The target is bacterial gluconate 5-dehydrogenase.

Target sequence: MLERTLFNLDCRHALVTGSSQGAGLAIAEGLASYGASVTLNGRDPAKLEAARRGLEPAGAKVNAAAFDVTDAKAAEDGVRLIEERFGPIDILINNAGMQFRSPLDKFPLEKWDELLRTNISSVFYVSQPIARQMIERGRGKIINIASVQSELARPGIAPYTATKGAVKNV

Starting minibinder sequence: MELFIVEAQDFDKNGIEYYLFSFVGDKVYVYKFESDDEDEKNPTYKEVDADSVSDSESLAIFIIIFLAKGIKLFSR

Folding the sequences together gives this model.
Amino acid sequence: MLERTLFNLDCRHALVTGSSQGAGLAIAEGLASYGASVTLNGRDPAKLEAARRGLEPAGAKVNAAAFDVTDAKAAEDGVRLIEERFGPIDILINNAGMQFRSPLDKFPLEKWDELLRTNISSVFYVSQPIARQMIERGRGKIINIASVQSELARPGIAPYTATKGAVKNV
Amino acid sequence: MELFIVEAQDFDKNGIEYYLFSFVGDKVYVYKFESDDEDEKNPTYKEVDADSVSDSESLAIFIIIFLAKGIKLFSR
């Protein structure tokens, strides 16, 4: 059983990519409920602002930063703006990504390429500028979320495994 | 049984620590990256006691993520 000190994120700033809805928004809400200030991210500014407003009544300190994580310049500029406006990013949750289900023998190559861009390139584009600051400060955490479909119970079929290997070698 | 994996990098003044969290059912298994040398010819993740990282912000963050994904995935 964990104590309250493990759930205290006071004075921490978290960025959650792909957090205008779904699991990313739930993660952002959870982090805020334990004291973190949280910056939401998504491509659609109106959807992102609606999500931010939805969290305000609970007293959460929530910001919004609209940019496309698959665009390297937009990600670099977006990270810089977040840190200028809302302070250093202490916790990065790389949640933005796509899933596409297809049997391996029928997996469309264009969907494979899109999945790699969204799941690998976006992680690198957002993480690199943040990691440089975390290294300099000597503090920070970067969390990469994987989703393994339960119906794909065999090892070696998950496209995310190949994605993770490529990121590790970068 | 669902398999859910989170990779974490934890930065401090002495360098970067790499962790792998494997969620199987309602249990979490924690692995720490161990490199044999600077060339990393045979790097491995070794299981560590989850209680040994109980004061880590990483463990708290992962519990939050696990709960959030379980709720949202089911309600989708």

All structures and binding outcomes here are computed predictions, and none comes from an experiment.

The first step mutates the binder with K13→L, P43→K and D55→H, and predicted binding is weaker. All three lie in loops, where K13 only grazes target G138 and the others make no lasting contact. The mutant cannot be placed reliably on the target, and these sparse contacts do not explain why.

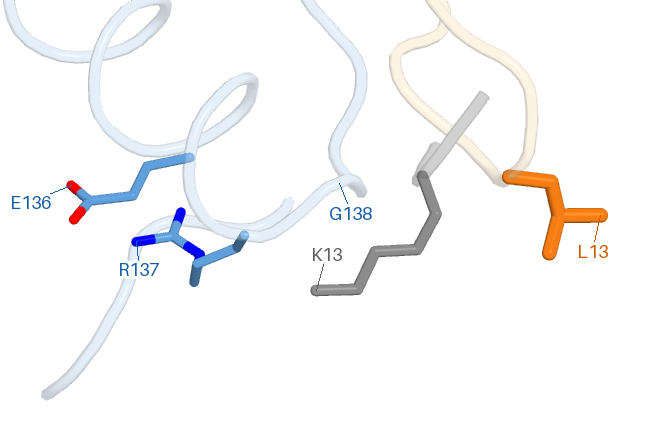
K13→L near target E136, R137 and G138, with the old side chain in gray, the new one in orange and the target's residues in blue. Dashes in these pictures mark polar contacts in a single prediction; some don't hold up in repeat predictions, and the text doesn't count them.

With K13→P and K72→P, predicted binding is essentially unchanged, so the starting design remains the incumbent. The loop proline rests against target G138, which the lysine only grazed. Position 72, in the binder's helix, has no stable target contact either way.

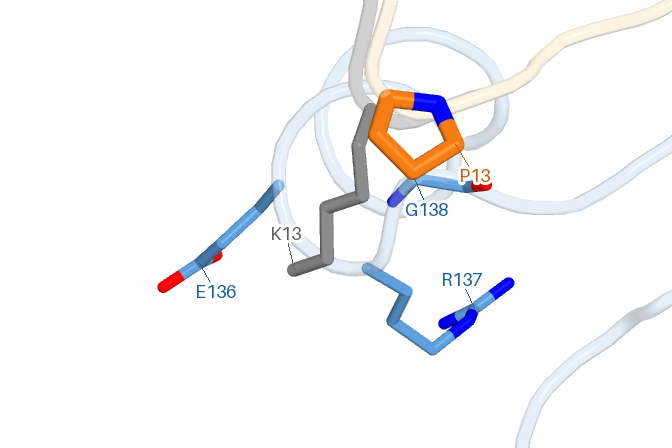
K13→P beside target E136, R137 and G138.

The combination L3→F, V6→F and S54→A is level with the incumbent by the score and is not kept. In the binder's first strand, F6 gains hydrophobic contact with target I143 and I145, but F3 only brushes target V148, where leucine had packed. Loop position 54 stays unengaged. The binder moves and its I65 leaves target I27, so gains and losses may cancel.

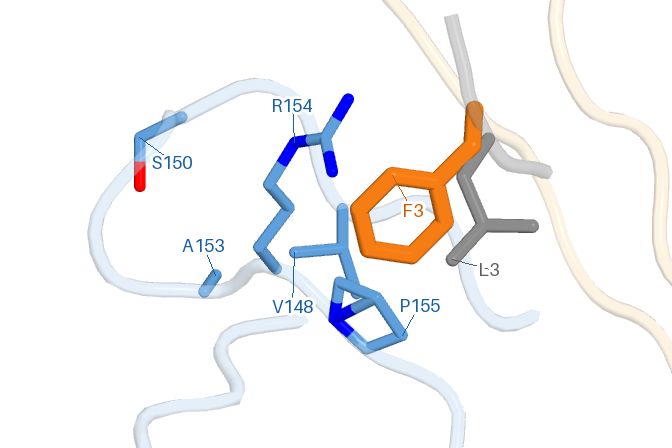
L3→F near target V148, S150 and P155, with the old binder overlaid on the new pose.

Next come E57→Y and S58→A in the helix, with a neutral predicted effect. Glutamate formed a salt bridge with target R12 and touched target L9 and K141. The uncharged tyrosine keeps only K141, while alanine loses serine's faint contact with that lysine. The salt bridge appears dispensable here, and the incumbent stays.

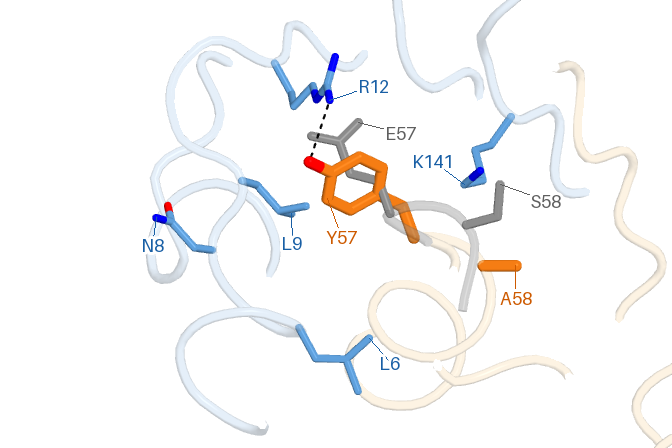
E57→Y and S58→A near target L9, R12 and K141.

For F11→L, F62→M and A68→Q, the predicted effect is negative, and no dependable complex emerges. In the first strand, F11 had filled a hydrophobic patch around target M134, I135 and I142. In the helix, F62 lay against target I143, and A68 against target A26 and I27. Disturbing these nonpolar contacts together may be too costly, but no single mutation can be blamed.

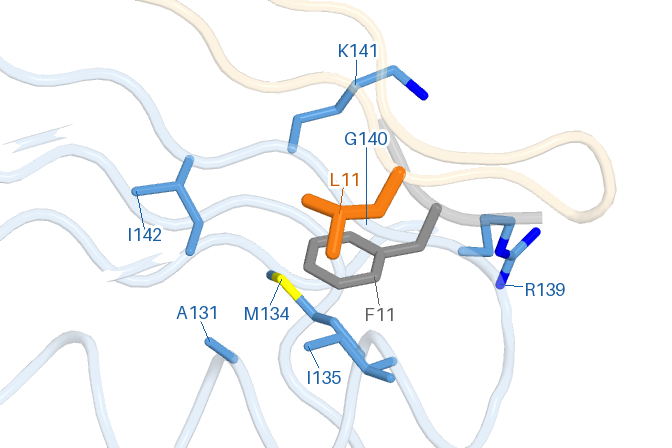
F11→L near target A131, M134, I135 and I142.

F4→K with A8→V makes no real difference to predicted binding, and neither is retained. In the first strand, K4 trades aromatic packing against target I145 and A146 for a hydrogen bond to target S147. V8 reaches target I143 better than alanine does, but the binder resettles and its A60 and I63 lose target F7.

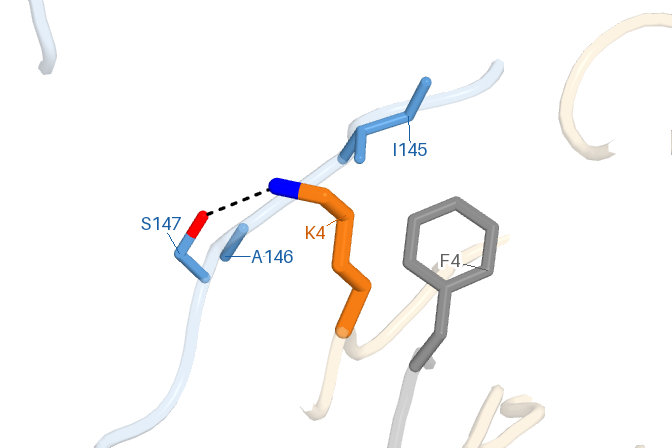
F4→K beside target I145, A146 and S147.

The step E7→D, L20→V and I63→D ties by the score, leaving the incumbent in place. Though shorter, D7 preserves glutamate's hydrogen bonds to target N144, and position 20 in the second strand remains unengaged. In the helix, D63 exchanges nonpolar contact with target L2 and F7 for a hydrogen bond to target Y34, apparently an even trade.

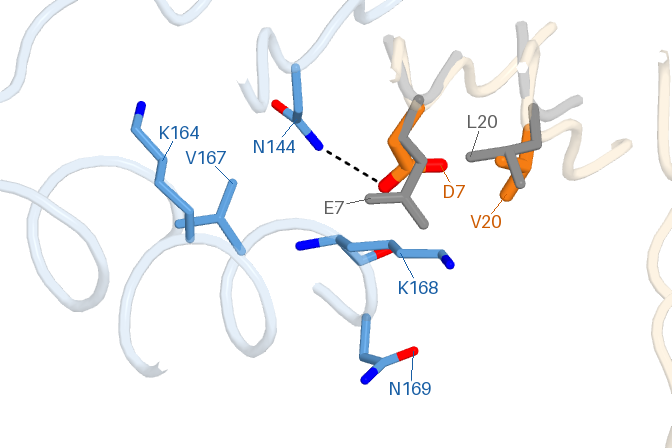
E7→D and L20→V near target N144, K164 and V167.

After A8→Y, Q9→I and K13→E, predicted binding is stronger, and this design becomes the incumbent. Where alanine scarcely reached the target, Y8 lies against target K141 and I143 and hydrogen-bonds to the lysine. I9 keeps its backbone bond to target I142 and adds side-chain packing with I142 and T163. E13 turns a glancing contact with target G138 into a backbone hydrogen bond. Together they plausibly extend the strand pairing and bury more surface on both its faces.

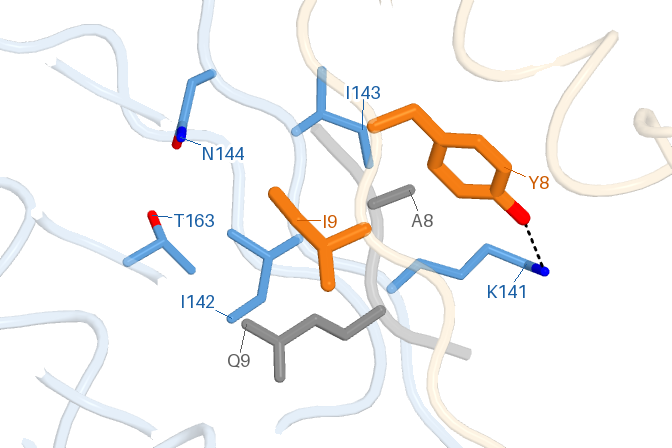
Q9→I and A8→Y beside target K141, I142, I143 and T163.

Building on that design, F11→I and I64→D prove superior by the score and are carried forward. The smaller I11 covers less of the hydrophobic patch but retains target M134, I135 and the backbone bond to G140. Its branched shape generally suits a strand. In the helix, D64 gives up packing against target I27, G30 and L31 and hydrogen-bonds to target Y34. The binder repositions, with its E57 leaving target L9 and R12, so the benefit may lie in the overall fit.

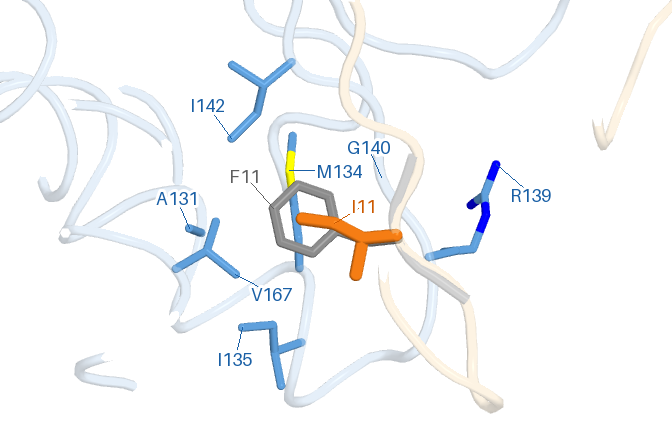
F11→I near target M134, I135, G140 and I142.

S22→Y and K69→V have a positive predicted effect, giving a new incumbent. In the second strand, serine made no lasting contact, whereas Y22 meets target P155, a natural partner for an aromatic ring. In the helix, lysine lay against target A26 and G30, and valine now sits against A26 and I27. Both new side chains suit these nonpolar surfaces and may outweigh a lost salt bridge between binder E40 and target K164.

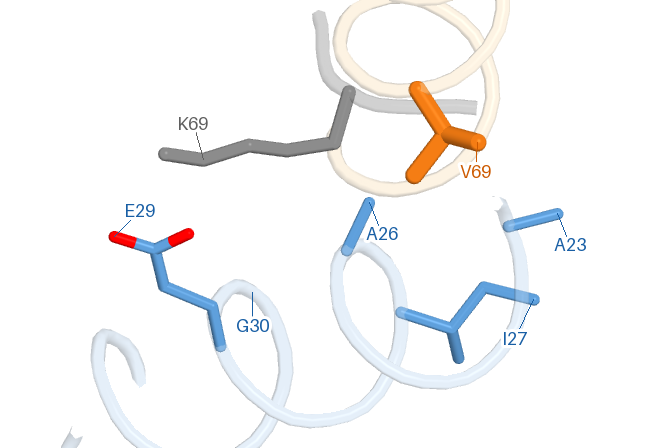
K69→V beside target A26, I27 and G30.

Predicted binding is much weaker with I5→L and E57→L, and both are discarded. L5 preserves the first strand's backbone bond to target A146. E57 has no stable contact in the incumbent, but leucine there engages target L9, R12 and K141. Meanwhile the binder shifts, its I61 losing target N8 and Y34 and its F62 losing target L31. The new contact may come at the expense of a better helix position.

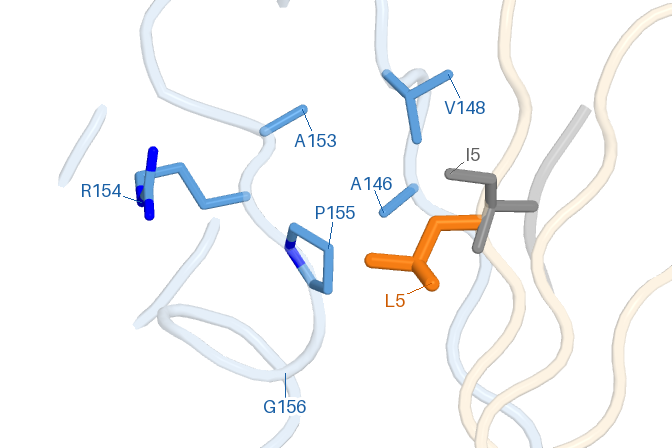
I5→L near target A146, V148 and P155.

D12→K and E40→D leave predicted binding about where it was, and the incumbent stands. Position 12, ending the first strand, only skims target G138 with either charge, and loop position 40 has no stable contact. Both seem peripheral.

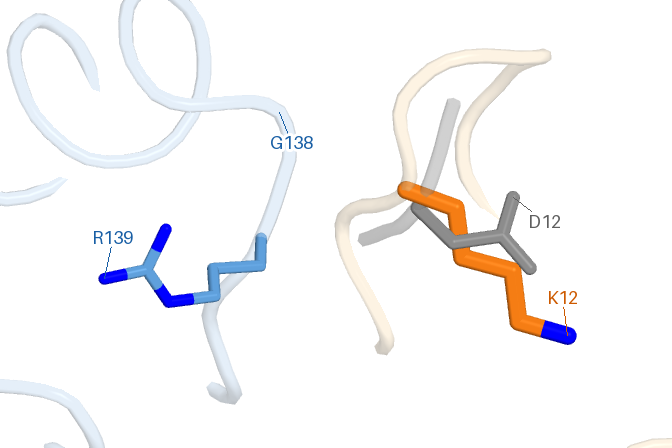
D12→K near target G138 and R139.

The pair Y18→K and D64→F is inferior by the score and is dropped. In the second strand, Y18 lay against target K164, whereas K18 forms a salt bridge with target D113. F64 touches target G30 and Y34 but cannot make aspartate's hydrogen bond. The binder adopts a different binding arrangement, which either mutation could have caused.

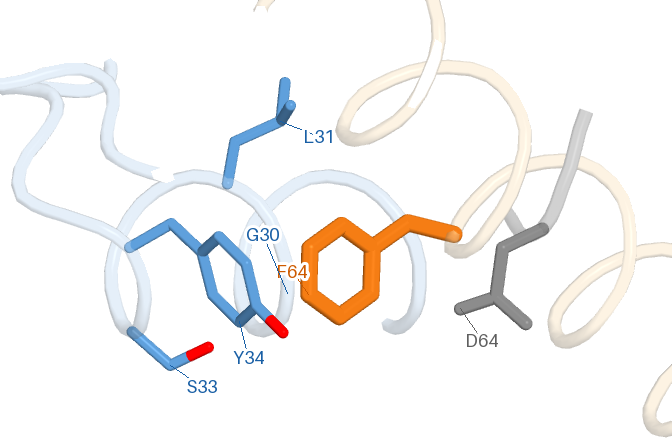
D64→F near target G30, L31 and Y34, with the old binder overlaid on the new pose.

Combining V6→L with E57→L has a negative predicted effect, so the incumbent holds. In the first strand, position 6 switches from target I145 to I143. The previously unengaged position 57 again contacts target L9, R12 and K141, plus I91, and binder I61 again loses target N8 and Y34. The repeat suggests that L57 unseats the helix, although it is never tried alone.

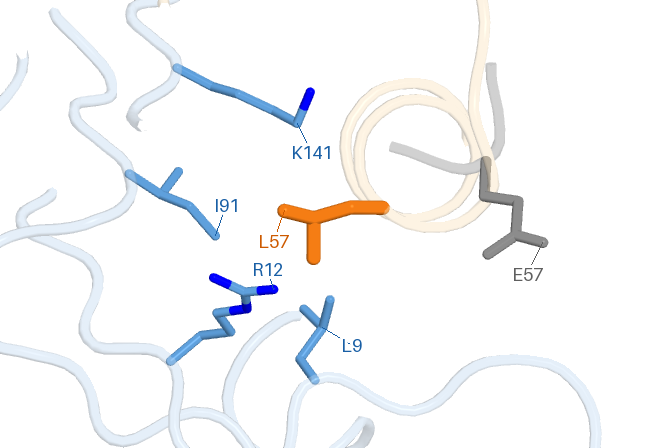
E57→L near target L9, R12, I91 and K141, with the old binder overlaid on the new pose.

I9→K and L20→V yield weaker predicted binding and are rejected. K9 keeps its contacts with target I142 and reaches target V170, but loses T163 and brings charge to a largely nonpolar spot. L20 now rests on target P155, a contact the shorter valine loses. That may be why a mutation tolerated earlier accompanies a decline here, though K9 could equally be responsible.

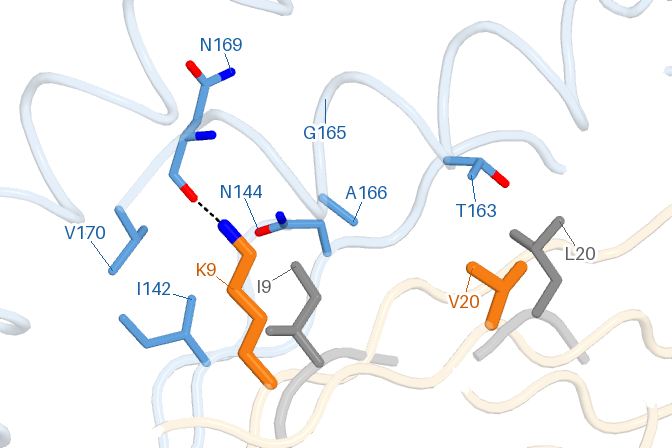
I9→K and L20→V near target I142, T163 and V170.

With I16→S, Y45→L and I65→D, the design is far inferior by the score. In the second strand, serine nearly loses isoleucine's contact with target V167, while L45 in the fourth strand gives up a faint touch on target Y160. In the helix, I65 nestled among target G30, L31 and Y34, and aspartate keeps only Y34. Making two hydrophobic anchors polar is the likely cost.

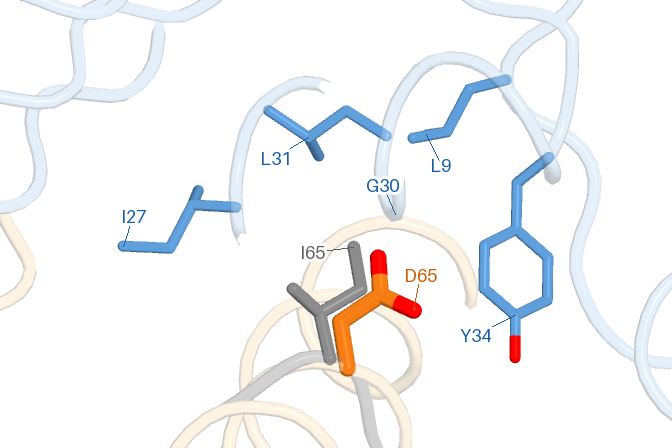
I65→D near target G30, L31 and Y34.

The best design overall is the incumbent carrying A8→Y, Q9→I, F11→I, K13→E, S22→Y, I64→D and K69→V. Its predicted binding is much stronger than the starting design's, and its interface is modelled with confidence.

Final sequence: MELFIVEYIDIDENGIEYYLFYFVGDKVYVYKFESDDEDEKNPTYKEVDADSVSDSESLAIFIDIFLAVGIKLFSR

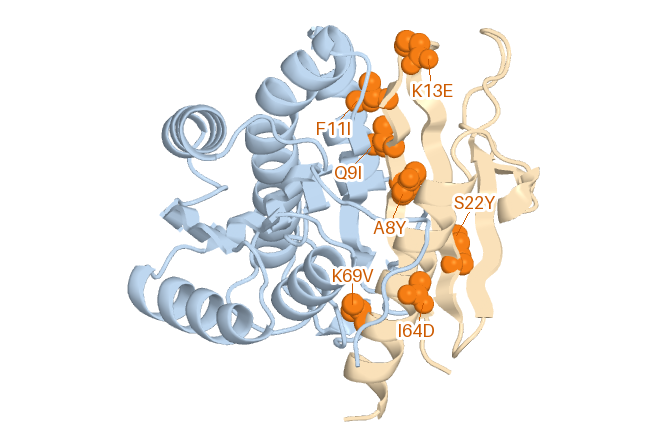
The final complex, with the target in pale blue, the binder in pale orange and the side chains that differ from the start as orange spheres.

For this target, the predictions favor a binder that pairs backbone to backbone with the stretch from G138 to A146, using binder positions 5, 7, 9, 11 and 13. Along that strand, the best design has an acidic residue at 7 for target N144, tyrosine at 8 over target K141 and I143, and branched hydrophobic residues at 9 and 11. The second strand offers nonpolar or aromatic side chains: I16 for target V167, Y18 for target K164, and L20 and Y22 for target P155.

In the binder's helix, the predictions favor hydrophobic residues at 61, 62, 65, 66 and 69, covering the surface around target L9, I27, L31, Y34 and I143, with aspartate at 64 hydrogen-bonding to target Y34. They disfavor leucine at 57, charge at 9 or 65, smaller side chains at 16 or 20, and replacing the Y18 and D64 pair. Since the mutations always come in groups, each preference for a single position remains an inference.